# Changes to a minibinder against an MFS transporter

The target was an MFS transporter from Pseudomonadota, possibly a single domain of it.

Target sequence: DRALDDPEVQLGISGRSGPISIELQYRIPSENARDFYKFMCDVQRARTRNGAYDWSLSRDIADPDQWSERFRCPSWHDYLRLRSRRTLDDNALYRRVRAMHVGIEPIKVRRWLDLPSGSMRWREDAPDHGDDSLRIAG

Starting binder: MELSREEKIYRMLRYRIFKIMDGSPIDEKEIAEILEEFREHAASLSPKMIKSTASALDDLLEEAAEQ

All structures and binding outcomes here were computed, not measured.

## Arg14 to Asn, Tyr15 to Met, Phe18 to Leu, Glu66 to Ser

Binder Arg14 hydrogen-bonded to the target backbone at Ala99 and His101. Tyr15 touched target Asn32, Phe18 lay against Phe39, Ala99 and Met100, and Glu66 paired with Arg95. With these changes, predicted binding deteriorated sharply from the start. No reliable complex emerged, so no single change could be blamed.

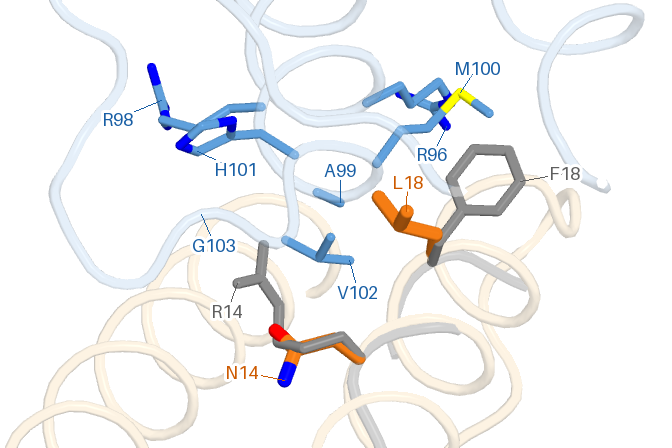
Phe18 to Leu and Arg14 to Asn on the earlier pose, with old side chains gray, new ones orange, and target residues, including Ala99 to Val102, blue. Each close-up shows one of several predicted models, with close polar atoms joined by dashes; the text counts only contacts that most of the models share.

## Phe18 to Met, Glu63 to Pro

Binder Phe18 occupied a hydrophobic patch, and Glu63 formed salt bridges with target Arg95 and Arg96. Once both were replaced, binding was predicted to weaken greatly. The binder's placement became uncertain; proline may have disrupted its third helix.

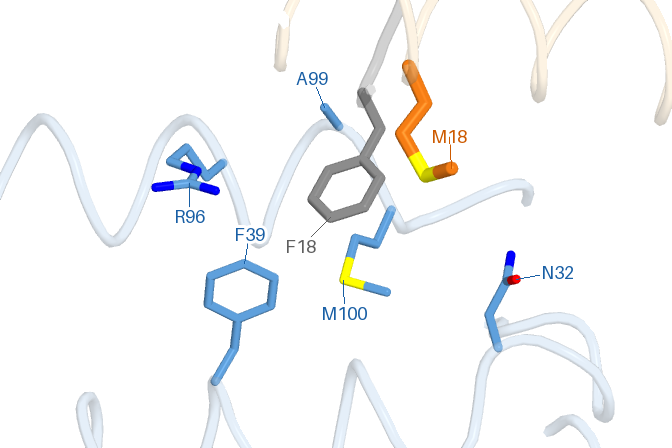
Phe18 to Met near target Phe39, Ala99 and Met100.

## Lys48 to Arg, Glu62 to Asn, Glu63 to Leu, Glu66 to Gln

Binder Lys48 touched target Ile104 and paired with Glu105. Binder Glu62 had no stable partner, while Glu63 and Glu66 paired with target Arg95. Grafting these changes onto the starting design greatly loosened its predicted grip. No dependable pose remained, perhaps because less negative charge faced the target's arginines.

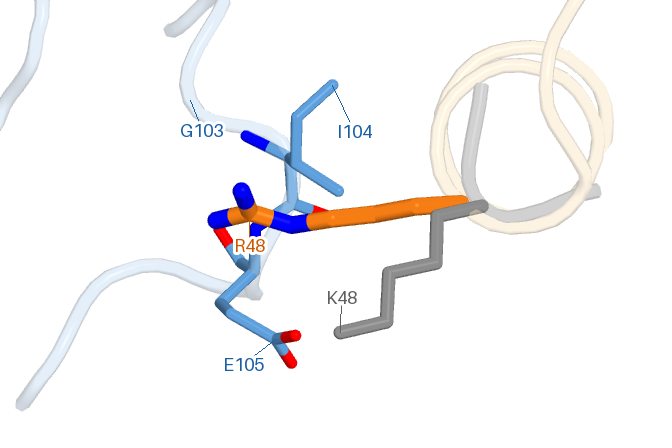
Lys48 to Arg on the earlier pose, near target Ile104 and Glu105.

## Met49 to Leu, Ser52 to Arg

Binder Met49 and Ser52 both grazed target Ile104, and Ser52 also brushed Gly103. Following the changes, the binder was expected to bind far less tightly. It could not be placed reliably, and arginine may have been too bulky so near the target loop.

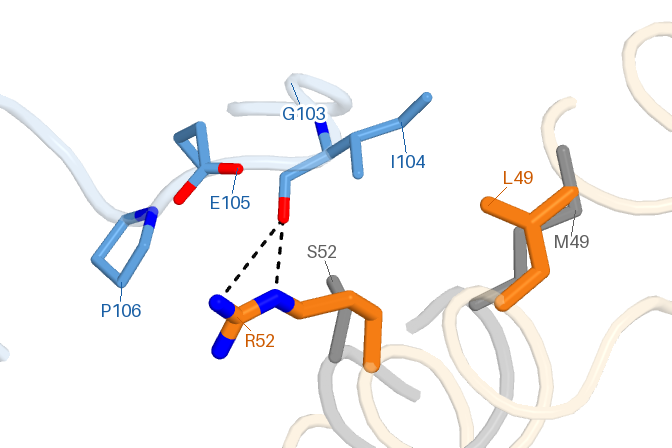
Ser52 to Arg and Met49 to Leu beside target residues Gly103 to Pro106.

## Met21 to Val

Binder Met21 rested against target Arg95, Arg96 and Ala99. This variant showed a loss in predicted affinity. Valine kept a backbone hydrogen bond and packing with Arg96 but lost the other partners, probably through its shorter reach. Binder Asp22 also lost its salt bridge to that arginine.

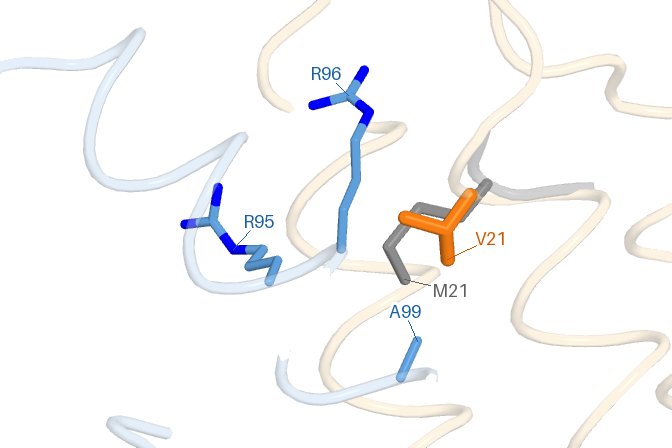
Met21 to Val near target Arg95, Arg96 and Ala99.

## Tyr15 to Asn, Asp22 to Asn, Gly23 to Thr, Asp59 to Asn

Binder Asp22 and Asp59 paired with target Arg96 and Arg98, respectively; Tyr15 touched target Asn32, and Gly23 grazed Arg96. Predicted binding deteriorated. Binder Asn15 and Asn22 hydrogen-bonded to the former partners, while Thr23 and Asn59 made no lasting contact. The lost salt bridges may have outweighed the new bonds.

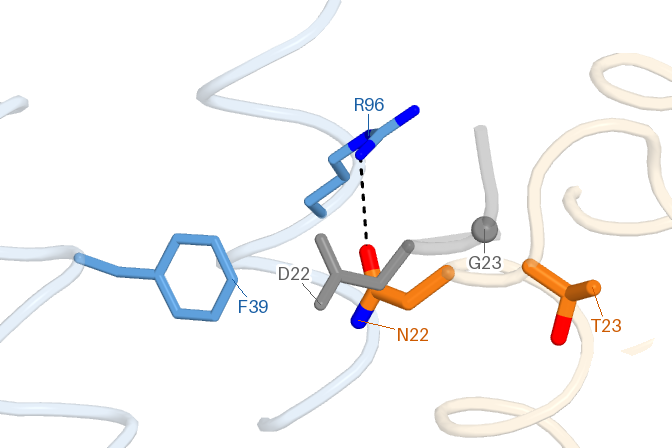
Asp22 to Asn and Gly23 to Thr near target Phe39 and Arg96.

## Lys19 to Asp

Lys19, in the binder's first helix, had no consistent target partner. With aspartate introduced, binding was predicted to weaken greatly. The complex became uncertain, a result the contacts did not explain.

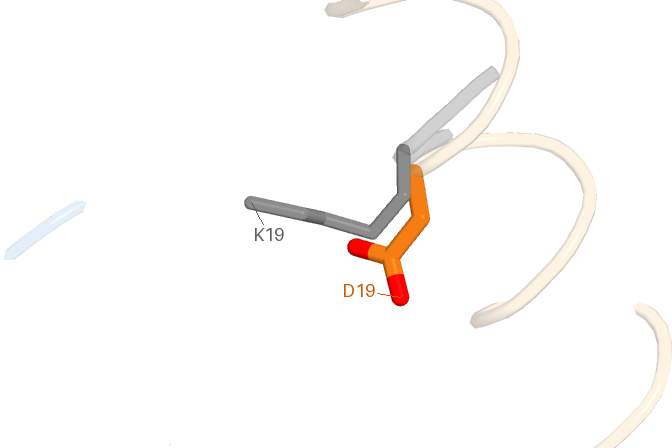
Lys19 to Asp, with no target residue close enough to draw.

## Arg14 to Tyr, Asp59 to Tyr, Glu63 to Gln, Glu66 to Gly

Binder Arg14 bonded to the target backbone, and the acidic residues paired with target Arg95, Arg96 and Arg98. These changes greatly loosened the modelled grip. No trustworthy pose emerged, plausibly because polar anchors vanished from both contacting helices. The starting design remained the best design so far.

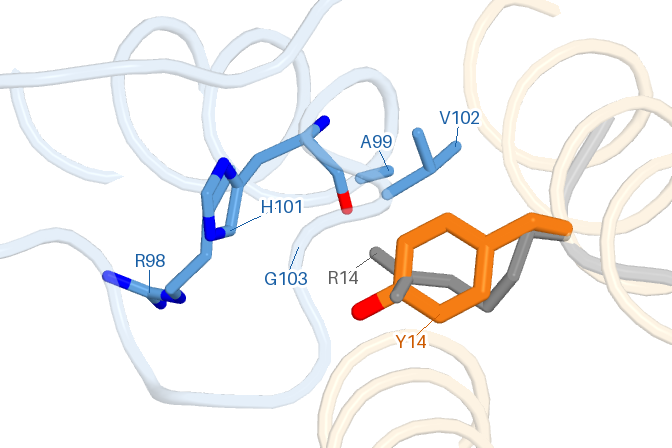
Arg14 to Tyr on the earlier pose, near target Ala99, His101 and Val102.

## Tyr15 to Gln, Met21 to Val, Gly23 to Lys, Glu63 to Leu

Binder Tyr15 touched target Asn32, while Met21, Gly23 and Glu63 gathered around target Arg96. Following these changes, the binder was predicted to bind more tightly, and all were carried forward.

Gln15 hydrogen-bonded to target Asn32, Val21 met Met100, and the Lys23 backbone bonded to Arg96. Leu63 lay against target Ala92, Arg95 and Arg96, probably exploiting the arginines' nonpolar stems. Binder Phe18 shifted from target Phe39 toward Asn32 and Asp35, and binder Asp22 also neared Asp35. Since Val21 alone had been unfavorable, its effect was apparently altered or outweighed here.

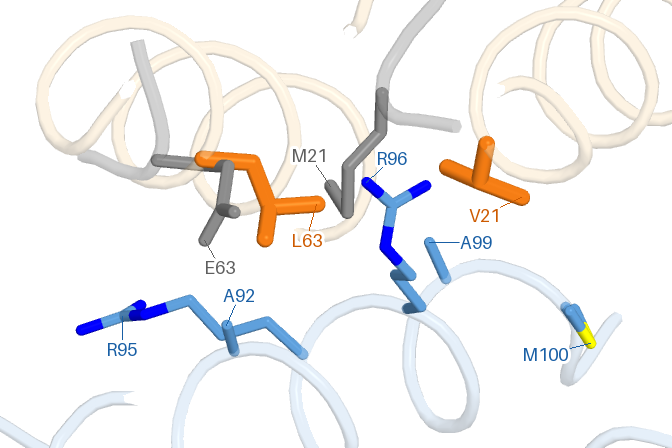
Met21 to Val and Glu63 to Leu near target Ala92, Arg95, Arg96 and Met100.

## Val21 to Ile, Ser52 to Gly

Binder Val21 touched target Met100, and Ser52 skimmed target Gly103 and Ile104. The variant lost predicted affinity against the new best design. Ile21 leaned on target Arg96 instead, Gly52 lost touch, and binder Tyr10 and Arg14 lost hydrogen bonds to target Val102 and Ala99. A shifted fit may have been responsible.

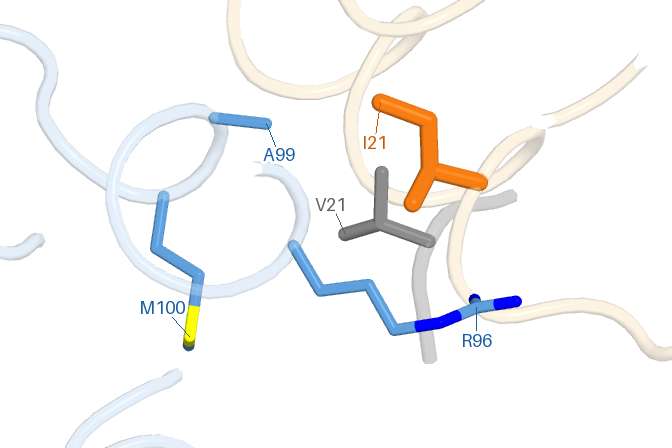
Val21 to Ile near target Arg96, Ala99 and Met100.

## Phe18 to Trp

Binder Phe18 lay against target Asn32, Asp35 and Met100. Predicted binding deteriorated with tryptophan. The larger ring kept the latter two partners but may have displaced its neighbors, as binder Val21, Lys23 and Ala56 lost contacts with target Met100, Arg96 and Ala99, respectively.

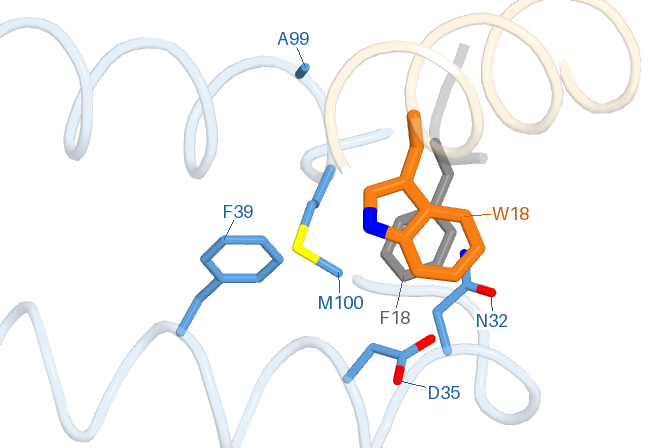
Phe18 to Trp near target Asn32, Asp35 and Met100.

## Gln15 to Val

Binder Gln15 hydrogen-bonded to target Asn32. With valine introduced, binding was expected to stay about the same. Val15 touched target Pro29, and binder Arg11 gained salt bridges to target Glu31 and Asp65, perhaps offsetting the lost bond. Gln15 was retained.

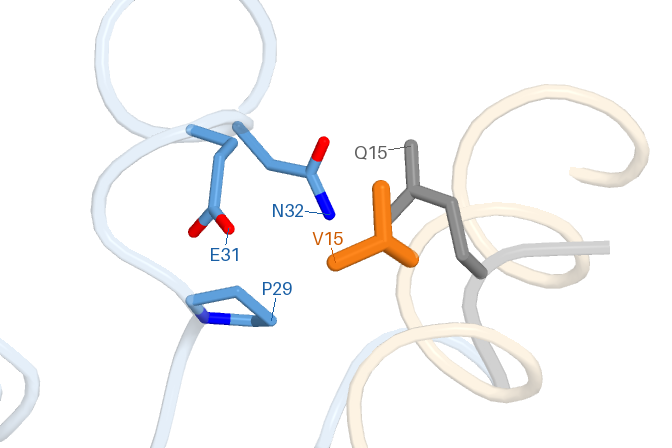
Gln15 to Val near target Pro29, Glu31 and Asn32.

## Ser55 to Arg

Ser55, in the binder's third helix, made no regular target contact. Grafting arginine onto the best design so far improved its predicted grip. Arg55 hydrogen-bonded to the backbone of target Ile104 and rested on Pro106, while binder Ser52 settled against Ile104. The long side chain apparently spanned a gap that serine could not, and it was kept.

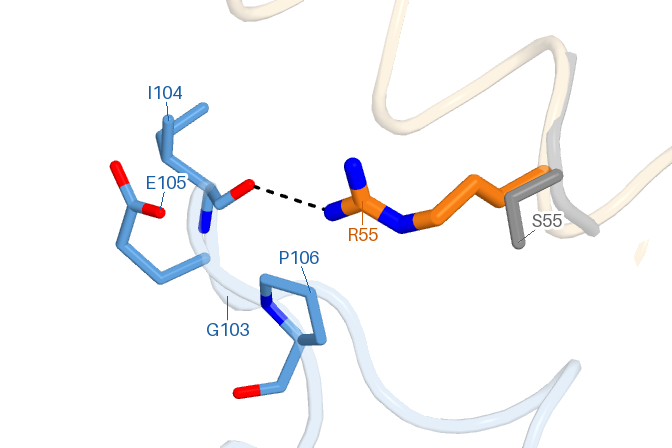
Ser55 to Arg near target Ile104 and Pro106.

## Ala56 to Val, Leu63 to Gly

Binder Ala56 touched target Ala99, and Leu63 covered target Ala92, Arg95 and Arg96. This variant showed a loss in computed affinity. Val56 kept its partner, but Gly63 only grazed Arg95. Lost packing and glycine's poor helix propensity were likely causes, though valine's part was not isolated.

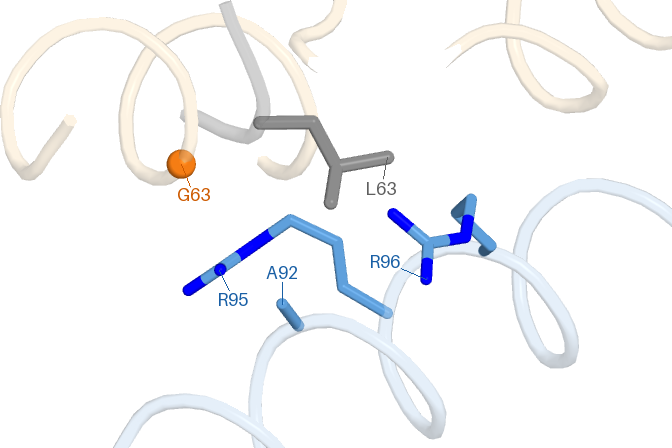
Leu63 to Gly near target Ala92, Arg95 and Arg96.

## Arg11 to Tyr, Asp22 to Thr

By now binder Arg11 had no steady partner, and Asp22 sat near the like charge of target Asp35. Predicted binding improved greatly, and both changes were carried forward. Tyr11 lay against target Val102, and Thr22 against target Phe39. Added nonpolar contact and relief of repulsion probably helped, but the two changes' shares could not be separated.

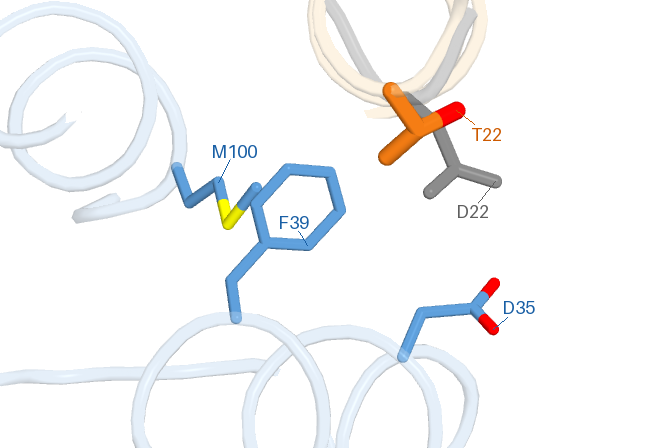
Asp22 to Thr near target Asp35, Phe39 and Met100.

## Asp59 to Gln

Binder Asp59 formed salt bridges with target Arg95 and Arg98. With glutamine introduced, predicted binding stayed about level. The amide hydrogen-bonded to both arginines and lay against them, apparently compensating for the missing charge. Asp59 was retained.

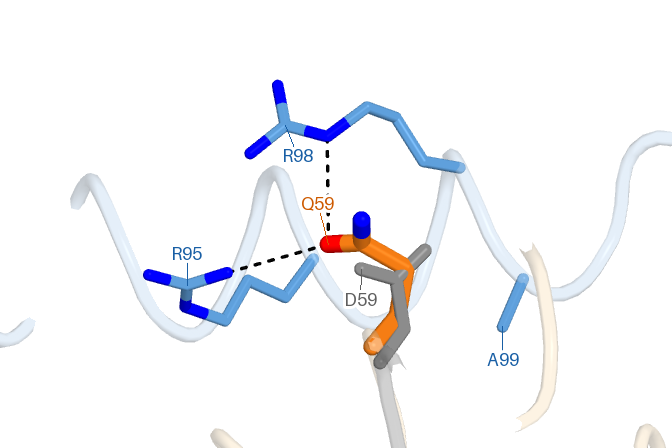
Asp59 to Gln near target Arg95 and Arg98.

## Glu62 to Asp

Binder Glu62 rested against target Arg95. Shortening it left the modelled grip essentially unchanged. Asp62 added a salt bridge to that arginine, possibly too exposed to water to matter, and was not adopted.

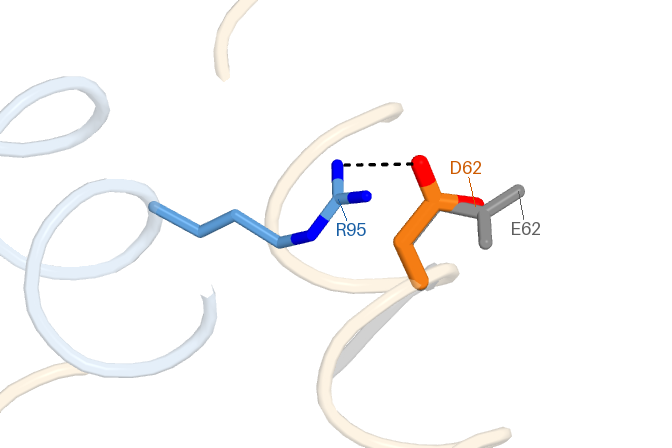
Glu62 to Asp beside target Arg95.

## Met49 to Ala, Glu62 to Arg, Leu63 to Tyr, Glu66 to Ser

Binder Met49 brushed target Ile104; Glu62 and Leu63 lay against the target helix bearing Arg95, which Glu66 only skimmed. Following these changes, the binder was predicted to bind about as tightly as before. Arg62 and Tyr63 preserved the packing, suggesting tolerant positions. Binder Ser24 gained a hydrogen bond to target Arg96, while Asp59 lost its salt bridge to Arg95. The variant was not kept.

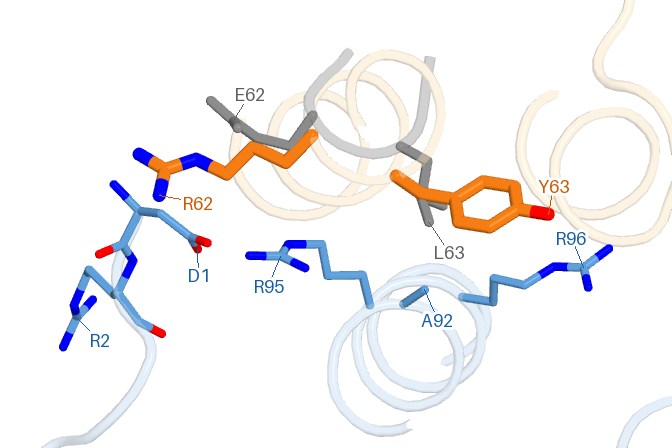
Leu63 to Tyr and Glu62 to Arg near target Ala92, Arg95 and Arg96.

## The final design

The overall best design carried Arg11 to Tyr, Tyr15 to Gln, Met21 to Val, Asp22 to Thr, Gly23 to Lys, Ser55 to Arg and Glu63 to Leu. Its predicted binding was far better than at the start.

Final sequence: MELSREEKIYYMLRQRIFKIVTKSPIDEKEIAEILEEFREHAASLSPKMIKSTARALDDLLELAAEQ

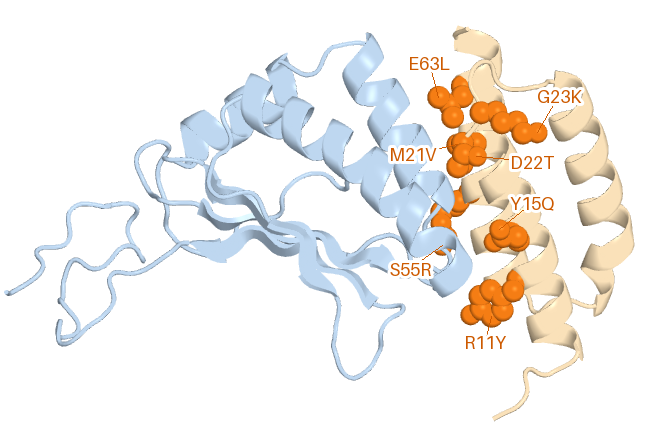
The final complex, with the target pale blue, the binder pale orange and changed side chains as orange spheres.

The predictions favored a binder that engaged the target from Ala99 to Pro106 through backbone hydrogen bonds from Tyr10, Arg14, Ser52 and Arg55, with Tyr11 against target Val102. They also favored Phe18 and Val21 against target Met100, and a neutral residue at binder position 22 beside target Phe39 and Asp35. Facing the target's arginine-rich helix, position 59 suited a hydrogen-bond acceptor, Asp or Gln, and position 63 a substantial side chain, Leu or Tyr. Binder positions 15 and 62 were more permissive.

The predictions disfavored Trp at binder position 18 and Asp at 19. Less certainly, because the changes came in groups, they disfavored replacing Arg14, putting Arg or Gly at 52, and putting Pro or Gly at 63.